This site on a PemK/MazF family toxin poses a mixed chemical problem. Its loops carry both acidic and basic side chains, while the neighbouring strands offer hydrophobic patches and backbone groups able to hydrogen bond. The binder is an antibody Fv. Every structure and outcome here is a computed prediction, untested by experiment.

Target: MKKGDIVIVPFPFTDLSSQKRRPACVLLNTKIDVVLAFISTKLYYEPAFSIRLNPSDENGLKRESIIRIDKIVTLDSELVIGKLGEISSNEILELNNKMISCYRLKNYNP

Starting design: VH: EVQLVESGPSLVKPSQTLSLTCSVTGDSITKYQWNWIRKFPGNKLEFMGYINALGNTLYKPSLKSRISITRDTSKNQYFLQLNSVTAEDTATYYCARVWGRGNFGLGIFLYWGQGTSVTVSS VL: DIQMTQTTSSLSASLGDGITISCRASQDIDGDLNWYQQKPDGTVKLLIYYTSNLNSGVPSRFSGSGSGTDYSLTISNLEQEDIATYFCQQDYSDIPTFGGGTKLEIK

Predicted structure:
Amino acid sequence: MKKGDIVIVPFPFTDLSSQKRRPACVLLNTKIDVVLAFISTKLYYEPAFSIRLNPSDENGLKRESIIRIDKIVTLDSELVIGKLGEISSNEILELNNKMISCYRLKNYNP
Amino acid sequence: EVQLVESGPSLVKPSQTLSLTCSVTGDSITKYQWNWIRKFPGNKLEFMGYINALGNTLYKPSLKSRISITRDTSKNQYFLQLNSVTAEDTATYYCARVWGRGNFGLGIFLYWGQGTSVTVSS
Amino acid sequence: DIQMTQTTSSLSASLGDGITISCRASQDIDGDLNWYQQKPDGTVKLLIYYTSNLNSGVPSRFSGSGSGTDYSLTISNLEQEDIATYFCQQDYSDIPTFGGGTKLEIK
Repeated sequence: MKKGDIVIVPFPFTDLSSQKRRPACVLLNTKIDVVLAFISTKLYYEPAFSIRLNPSDENGLKRESIIRIDKIVTLDSELVIGKLGEISSNEILELNNKMISCYRLKNYNP
Repeated sequence: EVQLVESGPSLVKPSQTLSLTCSVTGDSITKYQWNWIRKFPGNKLEFMGYINALGNTLYKPSLKSRISITRDTSKNQYFLQLNSVTAEDTATYYCARVWGRGNFGLGIFLYWGQGTSVTVSS
Repeated sequence: DIQMTQTTSSLSASLGDGITISCRASQDIDGDLNWYQQKPDGTVKLLIYYTSNLNSGVPSRFSGSGSGTDYSLTISNLEQEDIATYFCQQDYSDIPTFGGGTKLEIK
């Protein structure tokens, strides 16, 4: 698993016995854990915290969605059910730019 | 462009094993989810099963005792074996790739082969 | 298994007309409904996924709608190339199932 992968996980994030599954975007894989941003079909949300995704064969989504970069969870990597696909290079760039701005991530040089 | 081509015998005798090959070009079968679907006379379509990128299979429960789906990654082919066939297995057989480029697919069949007709009779 | 029913097995219409093909599921499938076109030569193509999304390269005269158990495919401004059999299919369950098909003929 790598940054930009769209994975499917149980919801709620307790164990694999859940009856519901949700897509999420991988931000970081520590090998033991995976850090994920939620993917939602509720498209009306603050644009500065959202990456718009159109469904495609590449990303494996069937509905127009947004990555919620303000809604992040760390999950045991064994709870990942599978990989649906991945976001594009342009979407990775948008993700990076919005995360830098949203979390005020800049090099500090006193 | 992904292309799928089914091949195998057009006639099989009852009680024998039906063996079909799907040859894939334009992508690697080590990726994605690869399926077998058949169409009976009268236009009834039936999902039979799949093999995914990890080599794991899922079979329709009614076929589970008779079906086997395997692959040969060096030839970029995957296979259907259906044991103990009867006249009710007469159908056109299709290979198909599911929507999504991961190892988990959402049962939307994006690419289909042309199909191969199989008749089961004495 | 979820039963998918297309009550109209064949349909005849004129060039330029609009037609609607119905599909009913035996239970709520929450929009997990896809449409396929099979041409007379046997070629199968995905037309619509998740109720209303057009697959890449599908003409805009095709549209899908519905919810719950009841779904429809609409073809406007019929063309000769639209002669085909149309199948609905649910992917709500782990075992996909298909409707019986609706054959379209153009006079």

Binder residues are marked HC (heavy chain) or LC (light chain); unmarked residues belong to the target. Numbering is sequential along each chain. Each trial modifies the running best, initially the starting design.

Trial 1. What do HC V98M, HC N103R, HC F104Y and LC Y50L do together? HC V98 grazes D57, HC N103 and HC F104 hydrogen bond to the K83 backbone, and HC F104 rests on I8, I81, G82 and L84. LC Y50 lies against K62 and R63.

Result: The set is predicted to be strongly deleterious. No reliable pose emerges, so the cause is unresolved.

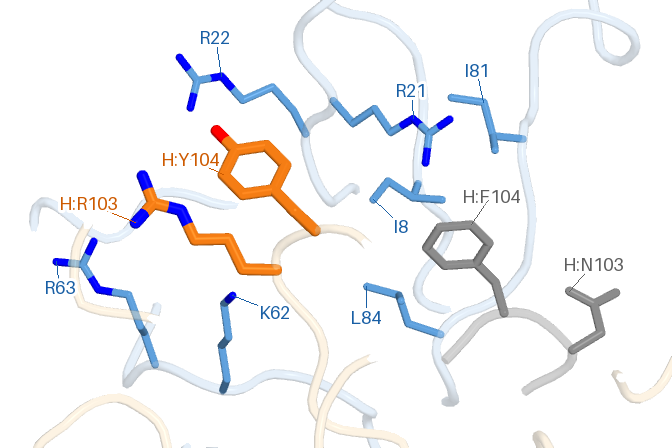
HC F104Y and HC N103R are overlaid on the earlier pose near I8, R21 and L84, with old side chains gray, new ones orange and target residues blue. In every panel, a dashed line is a polar contact in that particular model; the text goes by what most predictions agree on, which may be fewer bonds.

Trial 2. What about HC G100H with HC F104E? The glycine's backbone hydrogen bonds to D57, and the phenylalanine covers the hydrophobic patch around I8.

Result: Binding is predicted to weaken. The binder sits differently, with both new residues near F13. A carboxylate probably suits the original patch poorly, though the histidine may contribute.

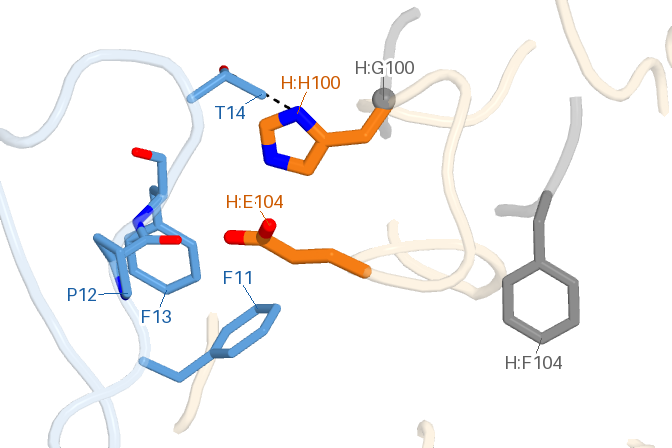
HC F104E and HC G100H appear near F13, with the old binder laid onto the new pose.

Trial 3. How do HC R97Y, HC G102Y, HC N103Y and HC F104W fare? HC R97 forms a salt bridge with D57, while the other three pair with the backbone of K83 and L84.

Result: The prediction is strongly deleterious, with no dependable pose. Lost charge pairing and added bulk are both plausible causes.

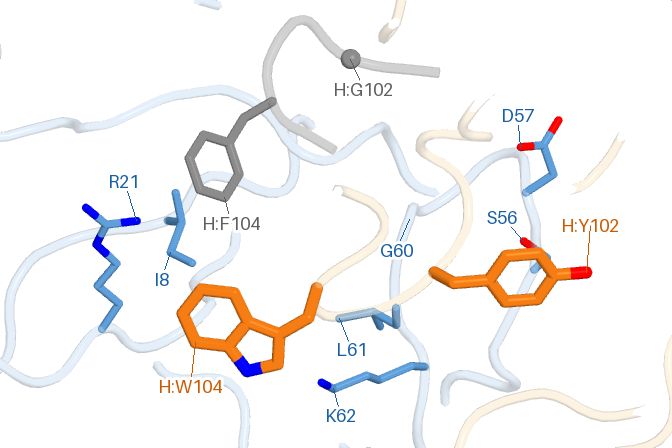
HC F104W and HC G102Y are overlaid on the earlier pose near I8, R21 and D57.

Trial 4. What follows from HC F104Y with LC D91S? The phenylalanine sits on the I8 patch, and the aspartate pairs with K62.

Result: The pair is predicted to be beneficial and becomes the running best. HC Y104 keeps the ring's contacts and adds a hydrogen bond to R21. LC S91 gives up the salt bridge, but LC D32, already paired with K62, now also nestles against it. One acid may suffice for this lysine.

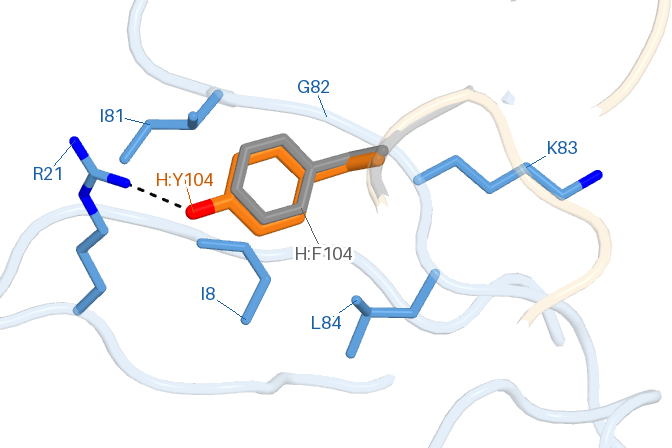
HC F104Y is shown with I8, R21, I81 and L84.

Trial 5. What happens with HC G100D and HC I108L? The glycine bonds to D57, and the isoleucine touches K62.

Result: Binding is predicted to weaken sharply, and no pose is trustworthy. An aspartate beside D57 may be repelled, or the loop may need glycine's flexibility.

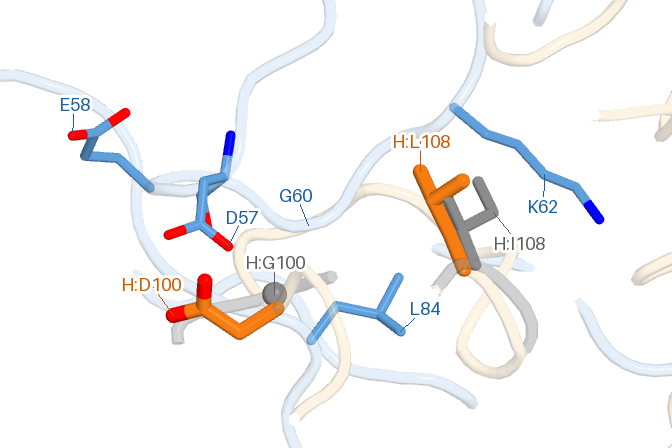
HC G100D and HC I108L are overlaid on the earlier pose near D57, E58 and K62.

Trial 6. How does the design respond to HC R101W and HC L106Y? The arginine forms salt bridges with D57 and E58, and the leucine contacts K62 and L84.

Result: These substitutions are predicted to strengthen binding and are carried forward. HC W101 retains the backbone bonds to D57 and L84, hydrogen bonds to D57, and lies across D57, E58 and E86. HC Y106 keeps leucine's partners. HC W99 gains contact with P55 and HC G100 another bond to D57, while HC I108 leaves K62. Closer packing may offset the lost salt bridges.

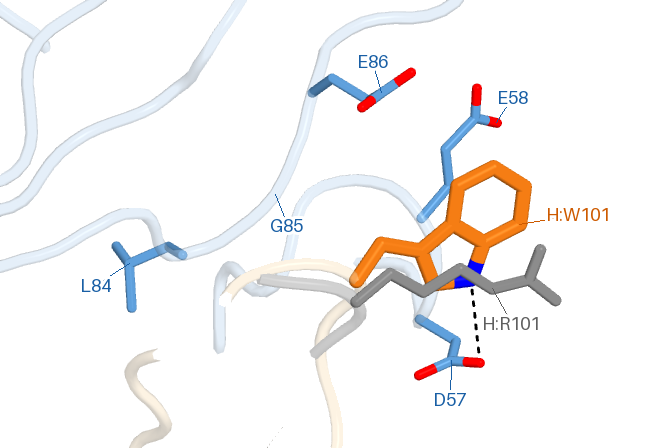
HC R101W is shown with D57, E58 and E86.

Trial 7. What comes of HC Y104I and LC Y50F? The heavy-chain tyrosine spans the I8 patch and bonds to R21 and K83; the light-chain one hydrogen bonds to R63.

Result: A large loss of binding is predicted. HC I104 reaches only I8, LC F50 keeps its packing without the hydrogen bond, and a salt bridge from LC D94 to R21 disappears. Hydrophobic character alone seems insufficient at one or both positions.

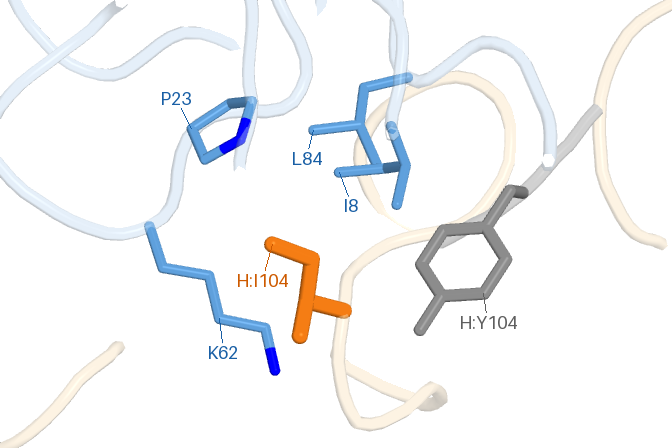
HC Y104I appears near I8 and L84, with the old binder laid onto the new pose.

Trial 8. What is the effect of HC R97F with LC N53Q? The arginine pairs with D57, and the asparagine bonds to the K62 backbone.

Result: They are predicted to be highly deleterious, leaving the pose uncertain. Phenylalanine cannot replace the charge, and glutamine may be too long for the backbone bond.

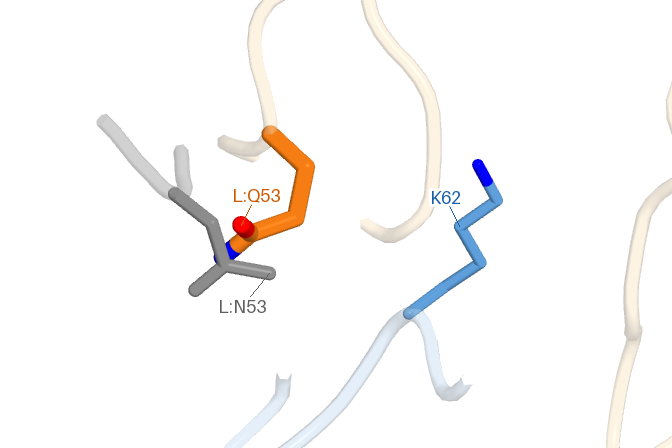
LC N53Q is shown with K62.

Trial 9. Where do HC W99V and HC W101K lead? HC W99 covers P55, S56, D57 and G60 and bonds to the backbone of S56 and L61. HC W101 lies across the acidic residues.

Result: Predicted binding falls steeply, without a credible pose. Valine probably cannot cover the loop as tryptophan does, although the lysine may also cost something.

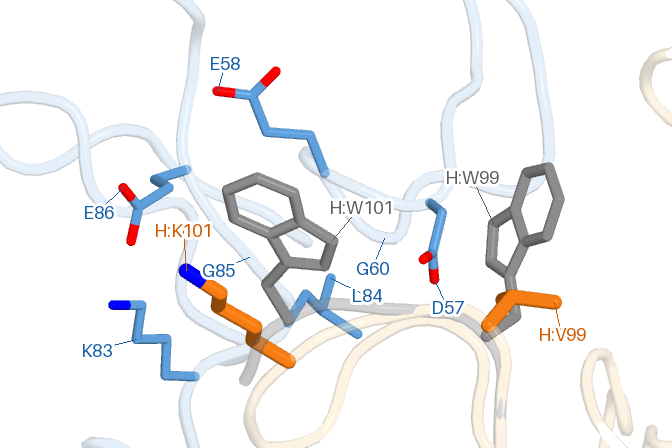
HC W99V and HC W101K are overlaid on the earlier pose near D57, E58 and E86.

Trial 10. What do HC R97Y and LC D32P bring? The original residues form salt bridges with D57 and K62, respectively.

Result: This pair is predicted to weaken binding greatly, and no reliable pose is found. Both charged partners are removed, and proline may also distort the light-chain loop.

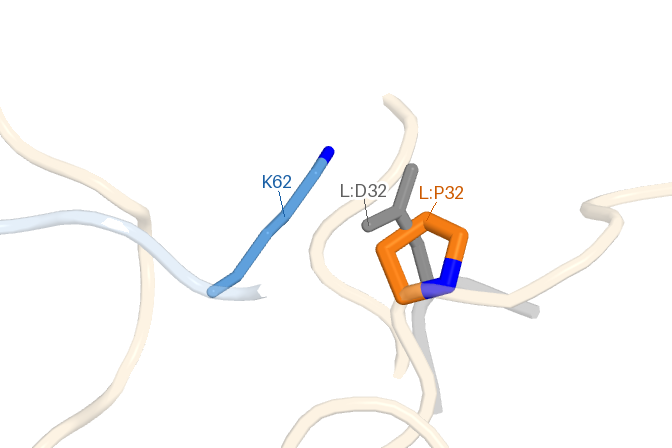
LC D32P is overlaid on the earlier pose beside K62.

Trial 11. How do HC G100Q, HC G105V, HC Y106K and LC N53Y combine? The glycines bond to D57 and brush L84, respectively. The tyrosine contacts K62 and L84, and the asparagine bonds to K62.

Result: The combination is predicted to be very deleterious, with its placement unresolved. Replacing two glycines may strain the loop, and the new lysine could repel K62.

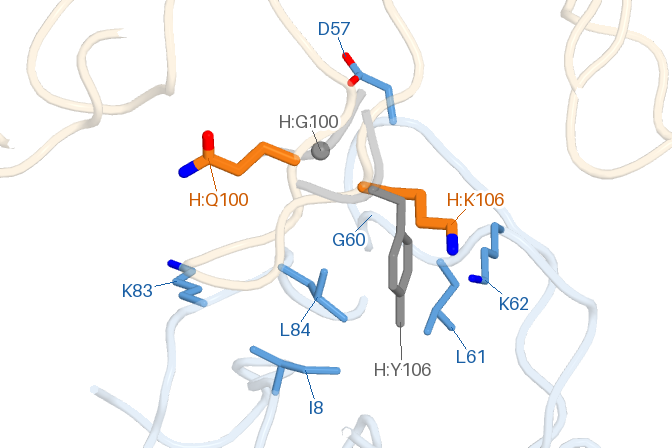
HC Y106K and HC G100Q are overlaid on the earlier pose near D57, K62 and L84.

Trial 12. What about HC Y32R, HC V98T, HC W101R and LC S91Y? HC Y32 and LC S91 have no consistent contacts, HC V98 grazes D57, and HC W101 covers D57, E58 and E86.

Result: The set is predicted to be beneficial and becomes the running best. HC R32 forms salt bridges with D57 and E58 and bonds to the D57 backbone, while HC R101 now pairs with E58 and E86. HC T98 still only grazes D57. LC Y91 takes over packing against K62 from LC D32, and HC Y106 gains L61. Fuller pairing of the acids is a likely reason, though no substitution is isolated.

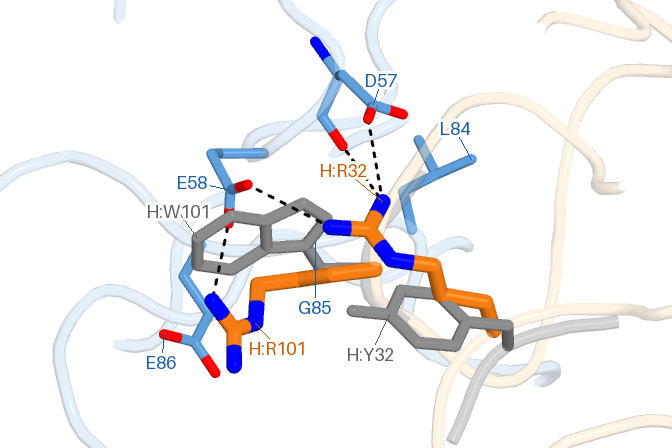
HC W101R and HC Y32R are shown with D57, E58 and E86.

Trial 13. What follows from HC W99I, HC Y104D, HC L110K and LC Y50E? The old residues cover, in order, the P55 loop, the I8 patch, D57, and K62 with R63.

Result: Much weaker binding is predicted, with no convincing pose. The new charges apparently cannot compensate for removing three aromatic rings.

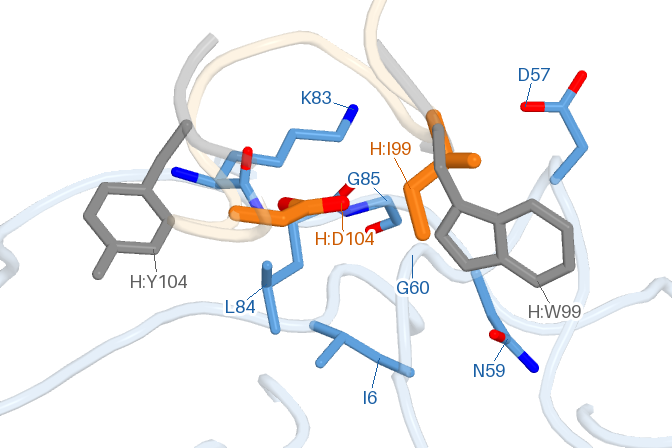
HC Y104D and HC W99I are overlaid on the earlier pose near D57, G60 and L84.

Trial 14. How do HC N103E and LC Y91G fare? The asparagine bonds to the K83 backbone, and the tyrosine rests against K62.

Result: The change is predicted to be neutral, so the running best stands. HC E103 preserves the bonds and adds contact with G82 and K83. LC G91 loses touch with K62, but LC D32 packs there again. Both positions seem tolerant, unless a gain and a loss cancel.

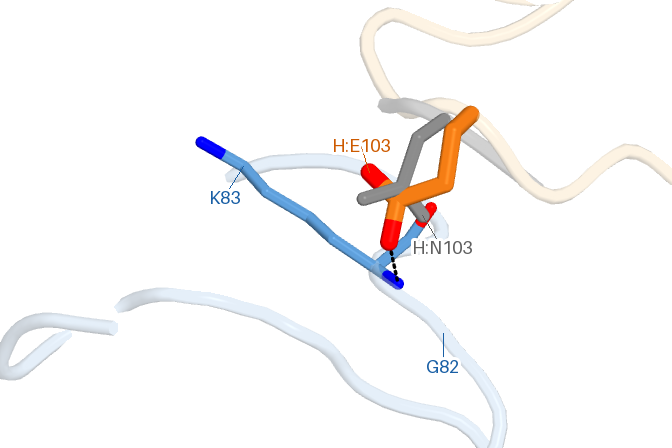
HC N103E is shown with G82 and K83.

Trial 15. What happens with HC L110A and LC Y49T? The leucine contacts D57, and the framework tyrosine contacts P55 and K62.

Result: The pair is predicted to be strongly deleterious. HC A110 scarcely reaches D57, LC T49 makes no lasting contact, and HC R32 loses its bonds to D57 and E58, although LC N53 picks up P55. The larger side chains may hold the target loop in position.

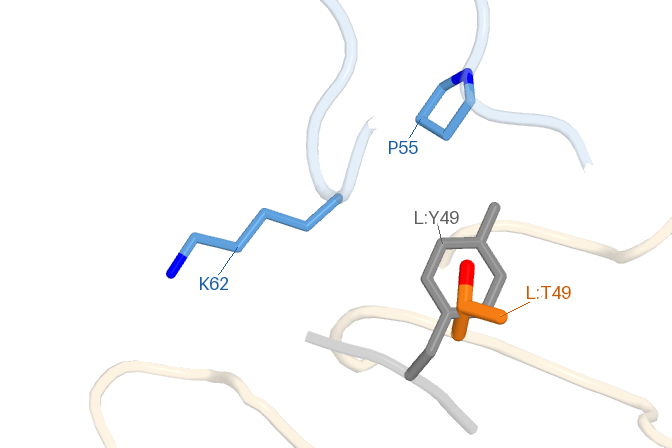
LC Y49T is shown with P55 and K62.

Trial 16. What do HC L54G, HC G102Y, HC N103E and HC Y106T do? HC L54 has no regular partner, HC G102 and HC N103 pair with the backbone of L84 and K83, and HC Y106 contacts L61, K62 and L84.

Result: Binding is predicted to weaken substantially. HC Y102 leans on I8 and L84 without the backbone bond, and HC E103 and HC T106 disengage. HC R101 loses contacts with D57 and E58 and approaches the like-charged K83, while HC W99 loses its bond to S56. Since trial 14 tolerates HC E103, the substitutions at HC 102 and HC 106 are likelier causes.

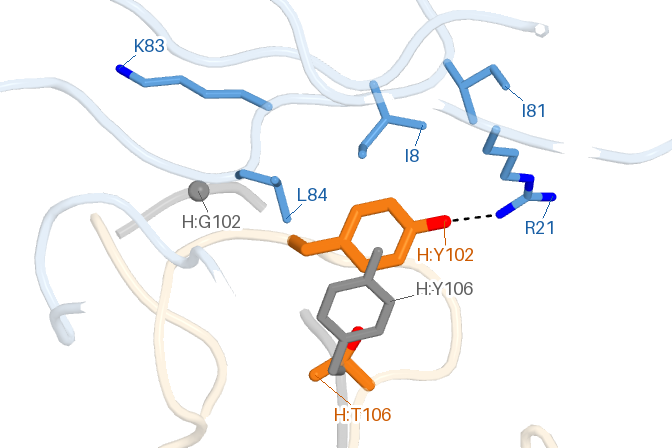
HC G102Y and HC Y106T appear near I8, K83 and L84, with the old binder laid onto the new pose.

Trial 17. What comes of HC R32Q with LC Y50L? The arginine pairs with D57 and E58, and the tyrosine lies against K62 and R63, hydrogen bonding to the latter.

Result: The prediction is again strongly deleterious. HC Q32 disengages, and HC R101 shifts toward D57. LC L50 merely touches R63, and LC Y49 and LC N53 lose K62, despite a new bond from LC D30 to R63. Both the acidic and basic groups appear less well served.

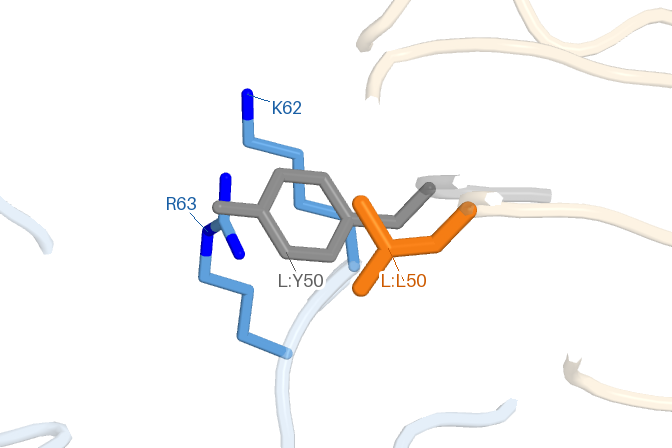
LC Y50L is shown with K62 and R63.

The overall best comes from trial 12. It has a confidently modelled interface and is predicted to bind far better than the start. Its net substitutions are HC Y32R, HC V98T, HC F104Y, HC L106Y and LC D91Y.

Final design: VH: EVQLVESGPSLVKPSQTLSLTCSVTGDSITKRQWNWIRKFPGNKLEFMGYINALGNTLYKPSLKSRISITRDTSKNQYFLQLNSVTAEDTATYYCARTWGRGNYGYGIFLYWGQGTSVTVSS VL: DIQMTQTTSSLSASLGDGITISCRASQDIDGDLNWYQQKPDGTVKLLIYYTSNLNSGVPSRFSGSGSGTDYSLTISNLEQEDIATYFCQQYYSDIPTFGGGTKLEIK

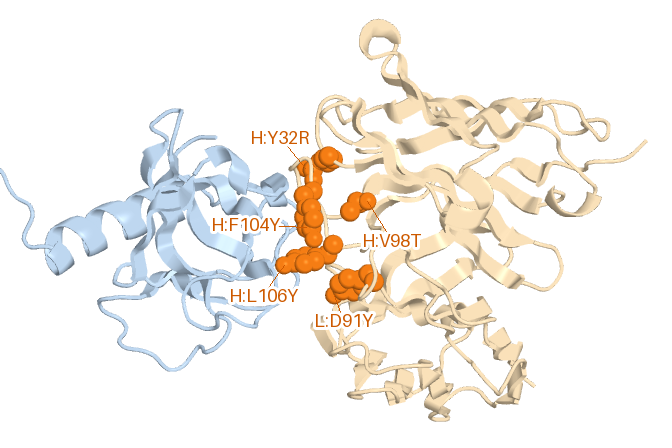
The final complex shows the target in pale blue, the binder in pale orange and the changed side chains as orange spheres.

The predictions favor arginines at HC 32, HC 97 and HC 101 facing D57, E58 and E86, though tryptophan also serves at HC 101. They favor tryptophan at HC 99 on the P55 loop, leucine at HC 110 against D57, and tyrosines at HC 104 and HC 106 on the hydrophobic surface around I8 and L84. Glycines at HC 100 and HC 102 appear to let the binder's loop pair with the target backbone. Around K62 and R63, the preferred set is aspartate at LC 32, tyrosines at LC 49 and LC 50, and asparagine at LC 53. HC 103 and LC 91 look more permissive.

Because every trial combines substitutions, these preferences are inferences. On that footing, the predictions argue against crowding the glycines, shrinking the aromatics at HC 99, HC 104, HC 106, LC 49 or LC 50, placing acids on the hydrophobic patch, and removing the charge at HC 32 or HC 97.